# Fitting a helical minibinder to a DUF5655 domain

This site on a DUF5655 domain-containing protein from Corynebacterium poses a mixed chemical problem. Its strands expose aromatic and aliphatic side chains among polar ones, and the surrounding loops are rich in arginine. A binder has to cover the nonpolar surface without stranding polar groups away from water.

The structures here are predictions, and every binding outcome is computed from their interfaces rather than measured.

Target sequence: MHPTEEDLAGFFGTHDTERHLYDVFAGRTLAGFPGTRVKVHRTQISFYHPRLFAAVWLPVRAVRGRPEAYVVVTFMLDRQLDSPRIVESVEPRPGRWTHHVLVSTPQEIDDELLGWVEQARQLADHG

Starting 77-residue minibinder: MSAREQALEDLEILAKEFEQFRYIAEMVKSGKSDVDDLLFRVAMVRAMYRESGKGEVFERLSERFRRVAEYLRKLEQ

Predicted structure:
């Protein structure tokens, strides 16, 4: 299932830059991973195959040093990545690590990010 | 108070500051058991507010975050 325009308009409101970033990310992710289910929740857009492997969400407050307009891409792996692009990682249970990447330009939706998201999807298939 | 009742109380208090916990509370009340989804969401809220202007609020509620996460981890076991 994919979100309707009404779902996305409701989630993003007037955050047009963030909506565009989401559209680029989702477009590339869904093209690469057929069978991915996407659901719009109140505070995040979640990607499932069949388990949750990634989400896109909006910053709720300004944070010093961060771009004025950006989305956060979060994905779950069975290991902790070592990359300066990871602004935070958390292990909510043993062997499951969430990683958070800020995306403020379409160019940041690149092969590296999509490769991490693909690994997260592969974990969700098996795990 | 049971572990479930404690977790629901913690979630109710957390939800006053972090609306994302309302969804988590509803899933716990309904008995739905997608623990990875719930823990993913707890981790997202922690990341969302860790460096924000709500750092003091986050610290005051950090034990409640821990207890909720612990409870959710036990649901899978």
């Amino acid at each position: 299932m994919h979100p309707t325009e009404e779902d996305l308009a409701g989630f993003f409101g007037t955050h047009d830059t963030e909506r565009h970033l989401y559209d680029v990310f989702a477009g590339r992710t869904l093209a690469g991973f057929p069978g991915t289910r996407v659901k719009v929740h109140r505070t995040q857009i979640s990607f499932y195959h069949p388990r949750l492997f990634a989400a896109v969400w909006l910053p709720v407050r300004a944070v010093r040093g961060r771009p004025e307009a950006y989305v956060v891409v979060t994905f779950m792996l069975d290991r902790q990545l070592d990359s300066p692009r990871i602004v935070e990682s958390v292990e909510p249970r043993p062997g499951r690590w969430t990683h958070h990447v800020l995306v403020s330009t379409p160019q940041e939706i690149d092969d590296e990010l999509l490769g991490w998201v693909e690994q997260a999807r592969q974990l969700a298939d098996h795990g | 108070m049971s572990a479930r009742e404690q977790a629901l109380e913690d979630l109710e208090i957390l939800a006053k500051e972090f609306e994302q916990f309302r969804y988590i509370a509803e899933m716990v009340k309904s008995g739905k058991s997608d623990v990875d989804d719930l823990l993913f969401r707890v981790a997202m809220v922690r990341a969302m507010y860790r460096e924000s202007g709500k750092g003091e609020v986050f610290e005051r509620l950090s034990e409640r975050f821990r207890r909720v996460a612990e409870y959710l981890r036990k649901l899978e076991q």

## D to T at position 34, R to Y at position 41

Predicted binding is stronger with these two binder replacements, and both carry forward. Loop residue 34, previously without a steady partner, now rests against target R51. On helix 3, residue 41 gives up target H41, packs against L52 and hydrogen-bonds to S46 and Y48. A neutral ring plausibly suits this arginine-rich site, but either replacement could be responsible.

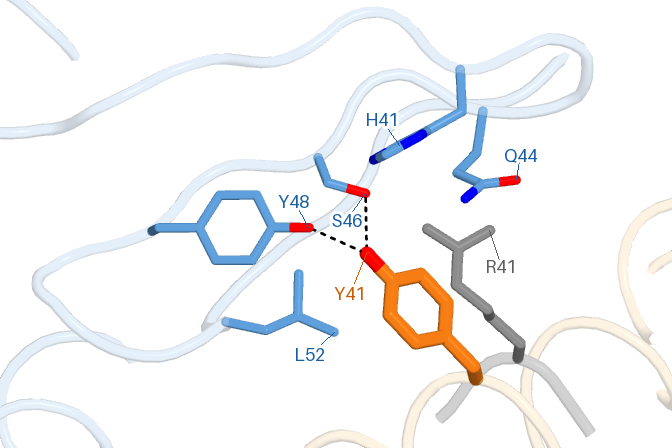
R to Y at position 41, old side chain gray and new orange, with target H41, Q44, S46, Y48 and L52 in blue. The close-ups each come from a single predicted structure, whose polar contacts are dashed; a bond that most other predictions lack is treated as absent in the text.

## E to D at position 51

Shortening this loop acid makes predicted binding much stronger, and the mutant becomes the best design so far. Glutamate contacts target W57, R66 and Y70, whereas aspartate forms a salt bridge with R61. The shorter reach may seat the loop better, though that exchange hardly explains so large a gain.

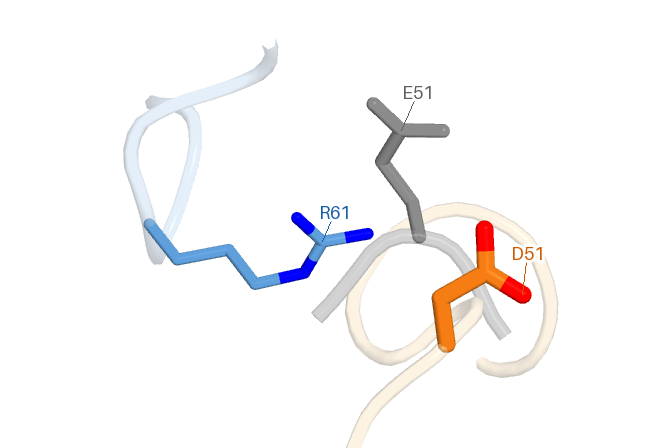
E to D at position 51 beside target R61, with the old binder laid onto the new pose.

## F to V at position 40, R to N at position 50

This mutant has much weaker predicted binding and cannot be placed reliably on the target. Binder F40 normally nestles among target L52 to A55 and T74 to M76, while binder R50 holds target E88 and the R61 backbone. Valine probably underfills the pocket, and asparagine cannot form the salt bridge.

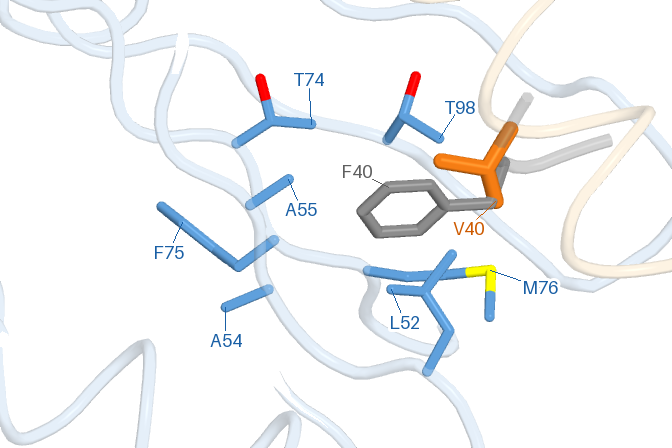
F to V at position 40 among target L52, A54, A55, T74, F75 and M76.

## D to Y at position 37, R to H at position 50

Predicted binding is again much weaker, with no dependable arrangement of the complex. The original side chains make salt bridges, binder D37 to target R51 and binder R50 to target E88. Losing either charge could matter, as could tyrosine's bulk.

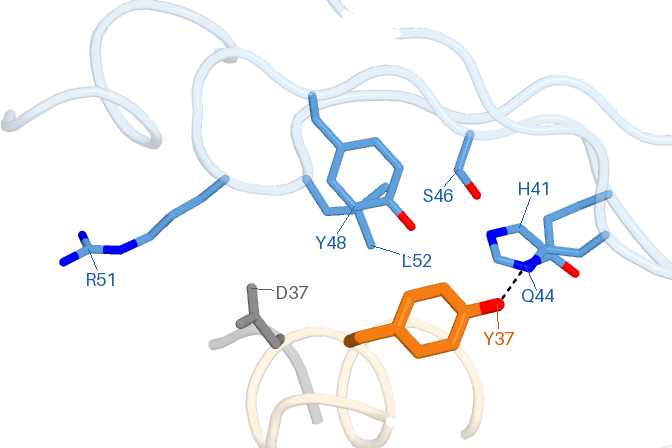
D to Y at position 37 near target Y48, R51 and L52.

## T to D at position 34, M to E at position 48

The pair greatly weakens predicted binding and leaves the binder's placement uncertain. Binder T34 ordinarily hydrogen-bonds to target R51, and binder M48 lies against target T43 and W57. A charge beside tryptophan is the likelier problem, since the starting design docks with D34, but the effects are not separated.

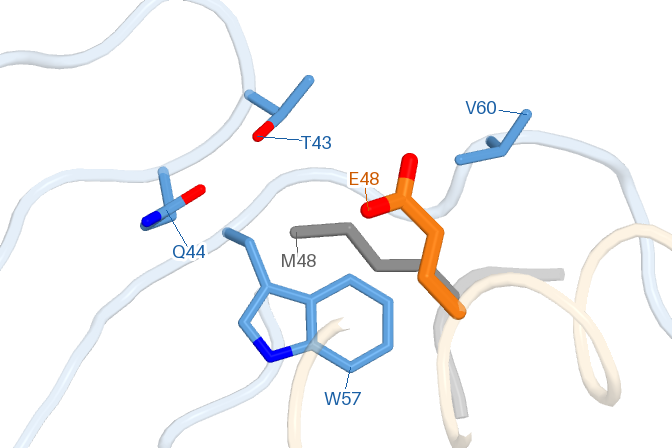
M to E at position 48 near target T43, Q44, W57 and V60.

## Y to L at position 49

With leucine here, predicted binding is much weaker. Tyrosine reaches from helix 3 to target V60, while leucine finds no lasting contact, and neighboring binder R50 loses its backbone hydrogen bond to target R61. Hydrophobicity alone seems insufficient.

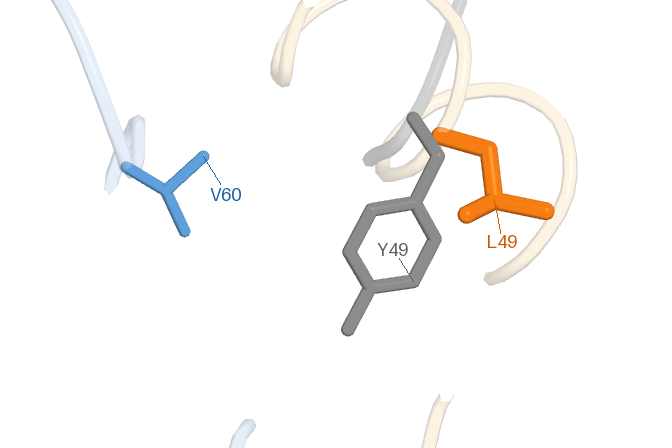
Y to L at position 49 beside target V60.

## L to A at position 39, A to G at position 43

Trimming both helix 3 residues gives stronger predicted binding, and both replacements join the best design so far. Alanine keeps leucine's contacts with target P92 and R93. Residue 43, formerly against target T98, now only grazes it and V90, P92 and H100. Less bulk may let the helix settle better, and binder E19 gains hydrogen bonds to target R42 and T43. Neither replacement can take the credit alone.

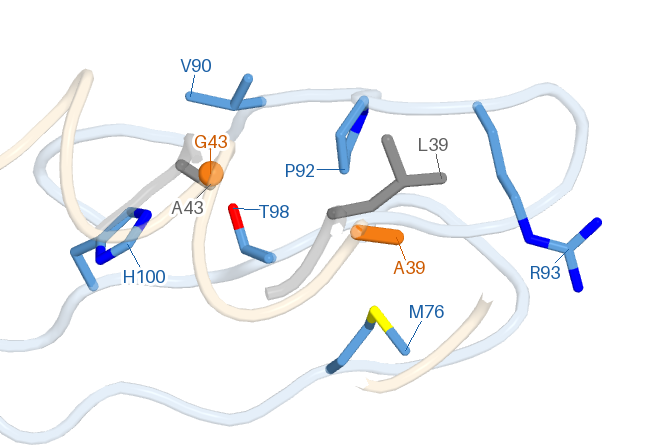
L to A at position 39 and A to G at position 43, facing target V90, P92, R93, T98 and H100.

## S to A at position 52

Predicted binding is essentially unchanged, so serine stays. Either loop residue merely brushes target R61, suggesting that the hydroxyl contributes little. Binder E19 loses its new hydrogen bonds at no evident cost, so their loss alone is a poor explanation for any decline.

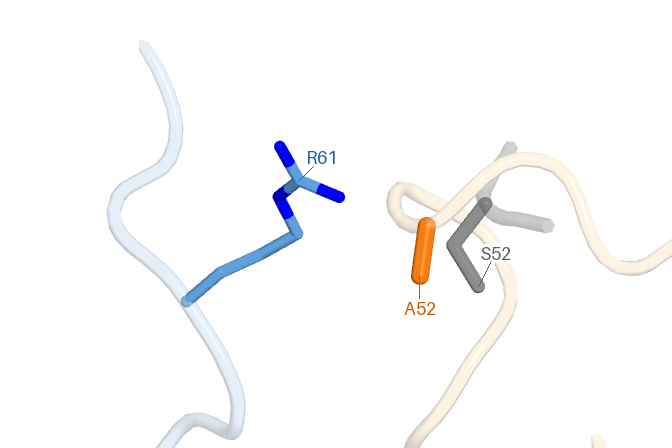
S to A at position 52 beside target R61.

## A to S at position 47, S to A at position 52

Together these make predicted binding much weaker. Residue 47 still lies against target W57 and H100 and adds a hydrogen bond to E88, while binder A52 engages target V60 and R61. Because A52 alone is neutral, suspicion falls on binder S47, whose hydroxyl may cost more to bury than its bond repays.

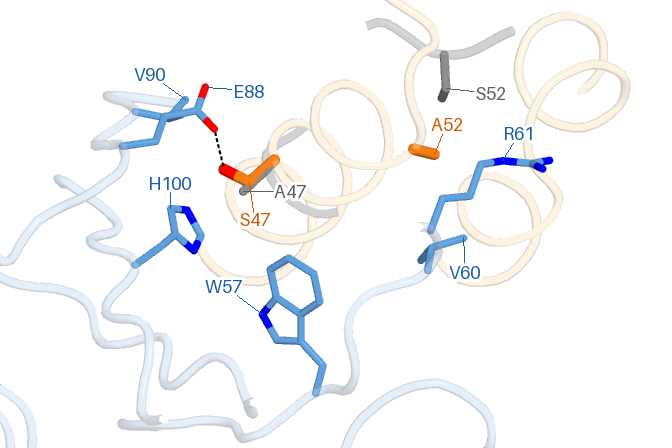
A to S at position 47 and S to A at position 52, with target W57, V60, R61, E88 and H100.

## Y to F at position 49

Removing the hydroxyl weakens predicted binding. Like leucine, phenylalanine fails to keep tyrosine's contact with target V60. The full length of tyrosine or its polar tip seems to matter, although no hydrogen bond to the target accounts for this.

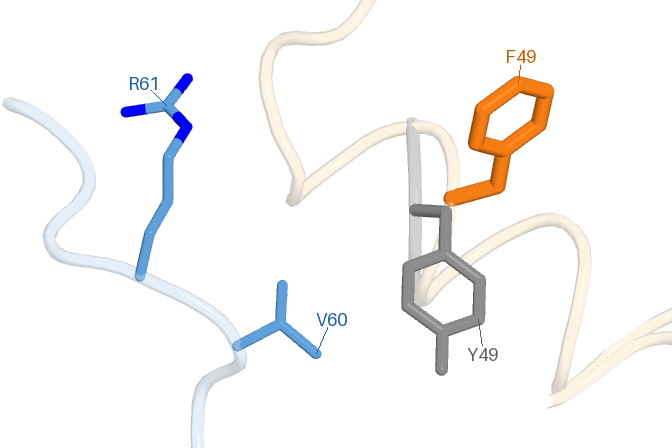
Y to F at position 49 near target V60 and R61.

## F to Y at position 40

Adding a hydroxyl here leaves predicted binding much weaker. Tyrosine hydrogen-bonds to the backbone of target F53 and M76 but loses phenylalanine's packing against A54 and A55. The pocket appears to favor a snug nonpolar fit over extra polar bonds.

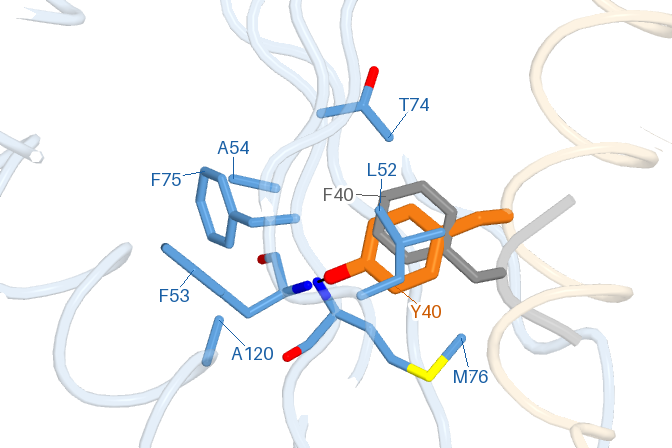
F to Y at position 40 among target L52, F53, A54, T74, F75 and M76.

## S to A at position 52, A to M at position 69

The mutant is predicted to bind much more weakly. Residue 52 remains at the fringe, while residue 69 on helix 4, previously clear of the interface, reaches target P92. With A52 neutral by itself, methionine is the likelier cause, perhaps by crowding that target loop.

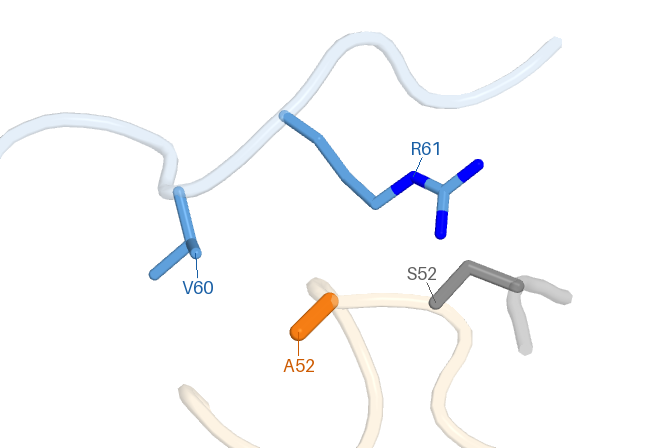
S to A at position 52 near target V60 and R61, with the old binder laid onto the new pose.

## A to V at position 39, F to Y at position 40

Predicted binding is weaker than for the best design so far. Tyrosine again trades target A54 and A55 for backbone hydrogen bonds. Valine keeps target P92 and R93 and adds M76 and R96, which may explain why the loss is milder than with tyrosine alone.

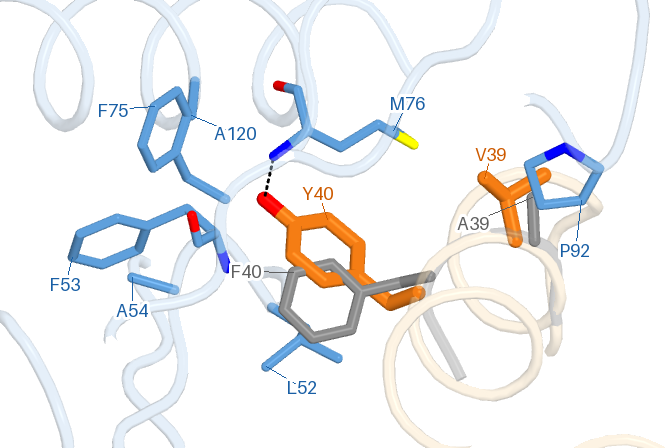
A to V at position 39 and F to Y at position 40, with target L52, F53, A54, F75, M76 and P92.

## D to L at position 36

This replacement leaves predicted binding about level and is not kept. Aspartate forms salt bridges with target R93 and R96; leucine forfeits them, stays against M76 and R96, and reaches G127. Nonpolar packing apparently compensates for the lost charge pairing.

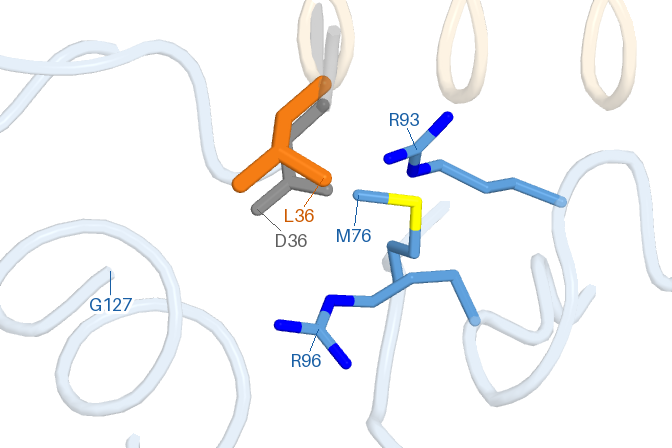
D to L at position 36 among target M76, R93, R96 and G127.

## E to A at position 19

Alanine on helix 2 gives weaker predicted binding. Glutamate pairs with the charge of target R42 and hydrogen-bonds to T43 and the loop backbone, whereas alanine scarcely reaches R42. Since neutral mutants also shed those hydrogen bonds, the salt bridge is probably the more important loss.

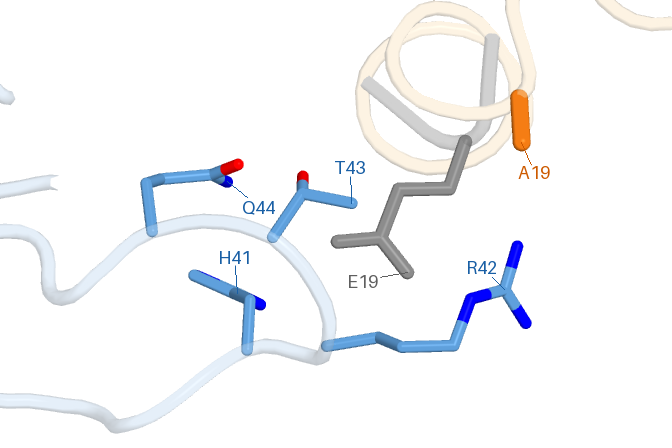
E to A at position 19 beside target H41, R42, T43 and Q44.

## A to S at position 39, M to G at position 44

Predicted binding is much weaker, and the binder shifts on the target. Methionine spans target Q44, W57 and T74, but glycine only skims W57 and H100. Serine keeps target P92 and loses R93. A cavity and a more flexible helix are plausible causes, though the two replacements are not tested separately.

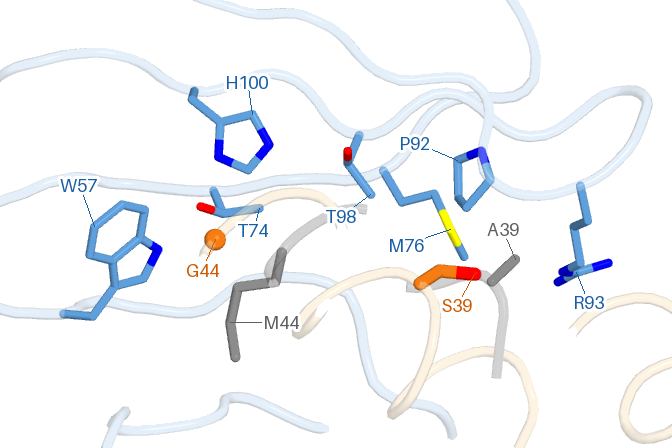
A to S at position 39 and M to G at position 44, with target W57, T74, P92, R93 and H100.

## M to I at position 48, R to I at position 50

The two isoleucines weaken predicted binding sharply. Residue 48 retains target W57 but loses V60, and residue 50 surrenders both the salt bridge to target E88 and the backbone bond to R61. Shorter reach, lost charge or both may be responsible.

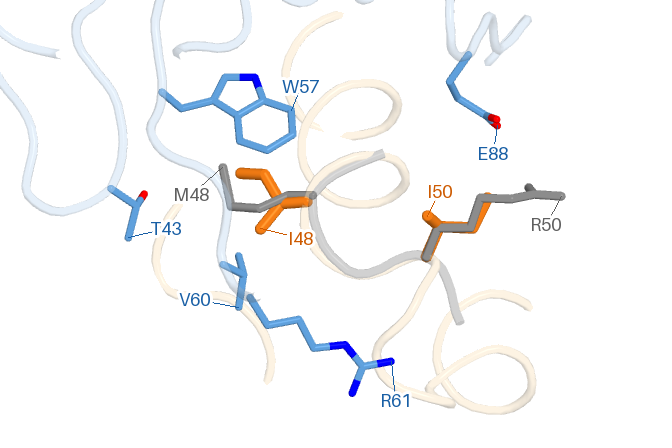
M to I at position 48 and R to I at position 50, with target W57, V60, R61 and E88.

## R to Q at position 46

With glutamine on this turn of helix 3, predicted binding is weaker. Both side chains lean on target V90, so the direct contacts do not explain the difference.

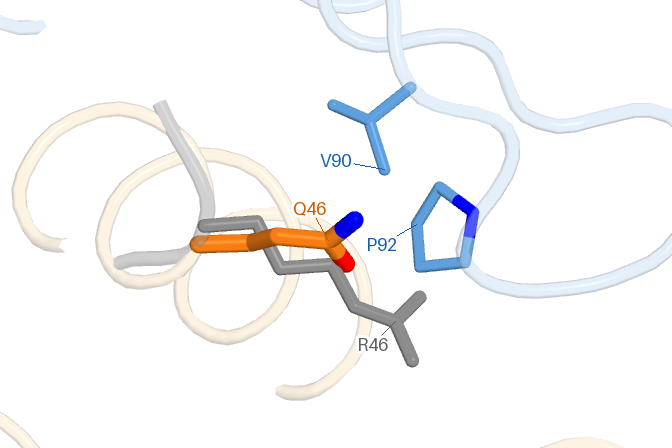
R to Q at position 46 near target V90 and P92.

## Q to T at position 20

Much weaker predicted binding follows this helix 2 replacement. Glutamine hydrogen-bonds to target T43 and Q44, while threonine reaches only Q44. Its short, branched side chain is also less suited to a helix, which may add to the cost.

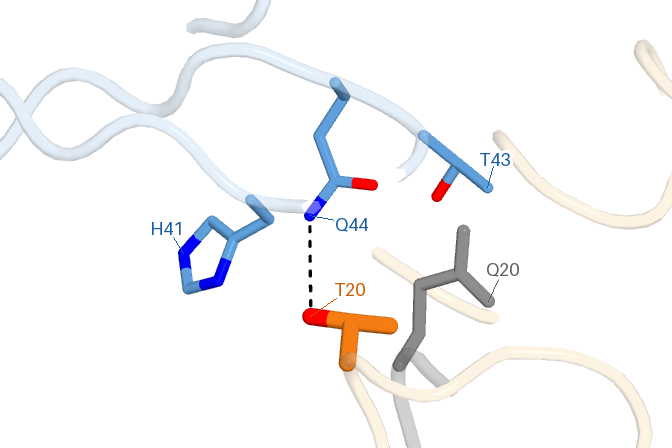
Q to T at position 20 beside target H41, T43 and Q44.

## What this target wants from a binder

The best design overall carries T34, A39, Y41, G43 and D51, and its predicted binding is much stronger than that of the start, with a confidently modelled interface.

Final sequence: MSAREQALEDLEILAKEFEQFRYIAEMVKSGKSTVDDLAFYVGMVRAMYRDSGKGEVFERLSERFRRVAEYLRKLEQ

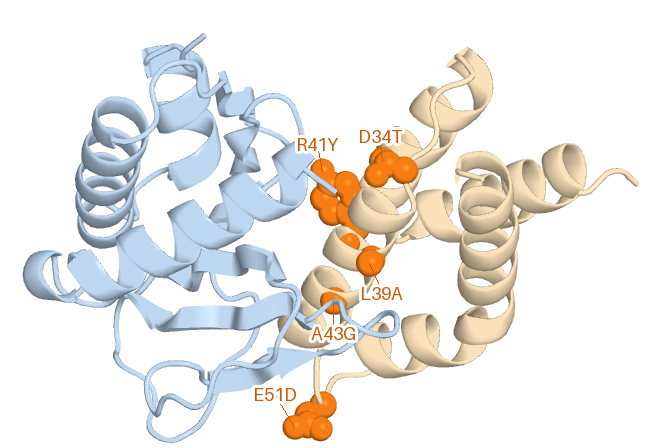
The final complex, target pale blue and binder pale orange, with side chains that differ from the start as orange spheres.

The predictions favor a closely fitted, nonpolar face on binder helix 3: phenylalanine at 40 in the pocket, methionines at 44 and 48 and alanine at 47 around target W57, and tyrosine at 49 against target V60. Small residues at 39 and 43 are favored as a pair, as are threonine at 34 and tyrosine at 41.

Around that core, they favor long polar side chains: binder E19 and Q20 at target R42 to Q44, binder R46 against target V90, and probably binder R50 at target E88, though it is never changed alone. Aspartate is strongly preferred to glutamate at binder position 51, even though its salt bridge does not persist in the final model. Position 36 tolerates leucine, and 52 tolerates alanine.

The predictions argue against tyrosine at 40 and against shortening 19, 20, 46 or 49. Paired replacements also caution against shrinking 40 or 44, adding polarity at 47 or 48, and adding bulk at 69. Where a new hydroxyl enters the nonpolar core at 40 or 47, predicted binding weakens despite the added hydrogen bonds.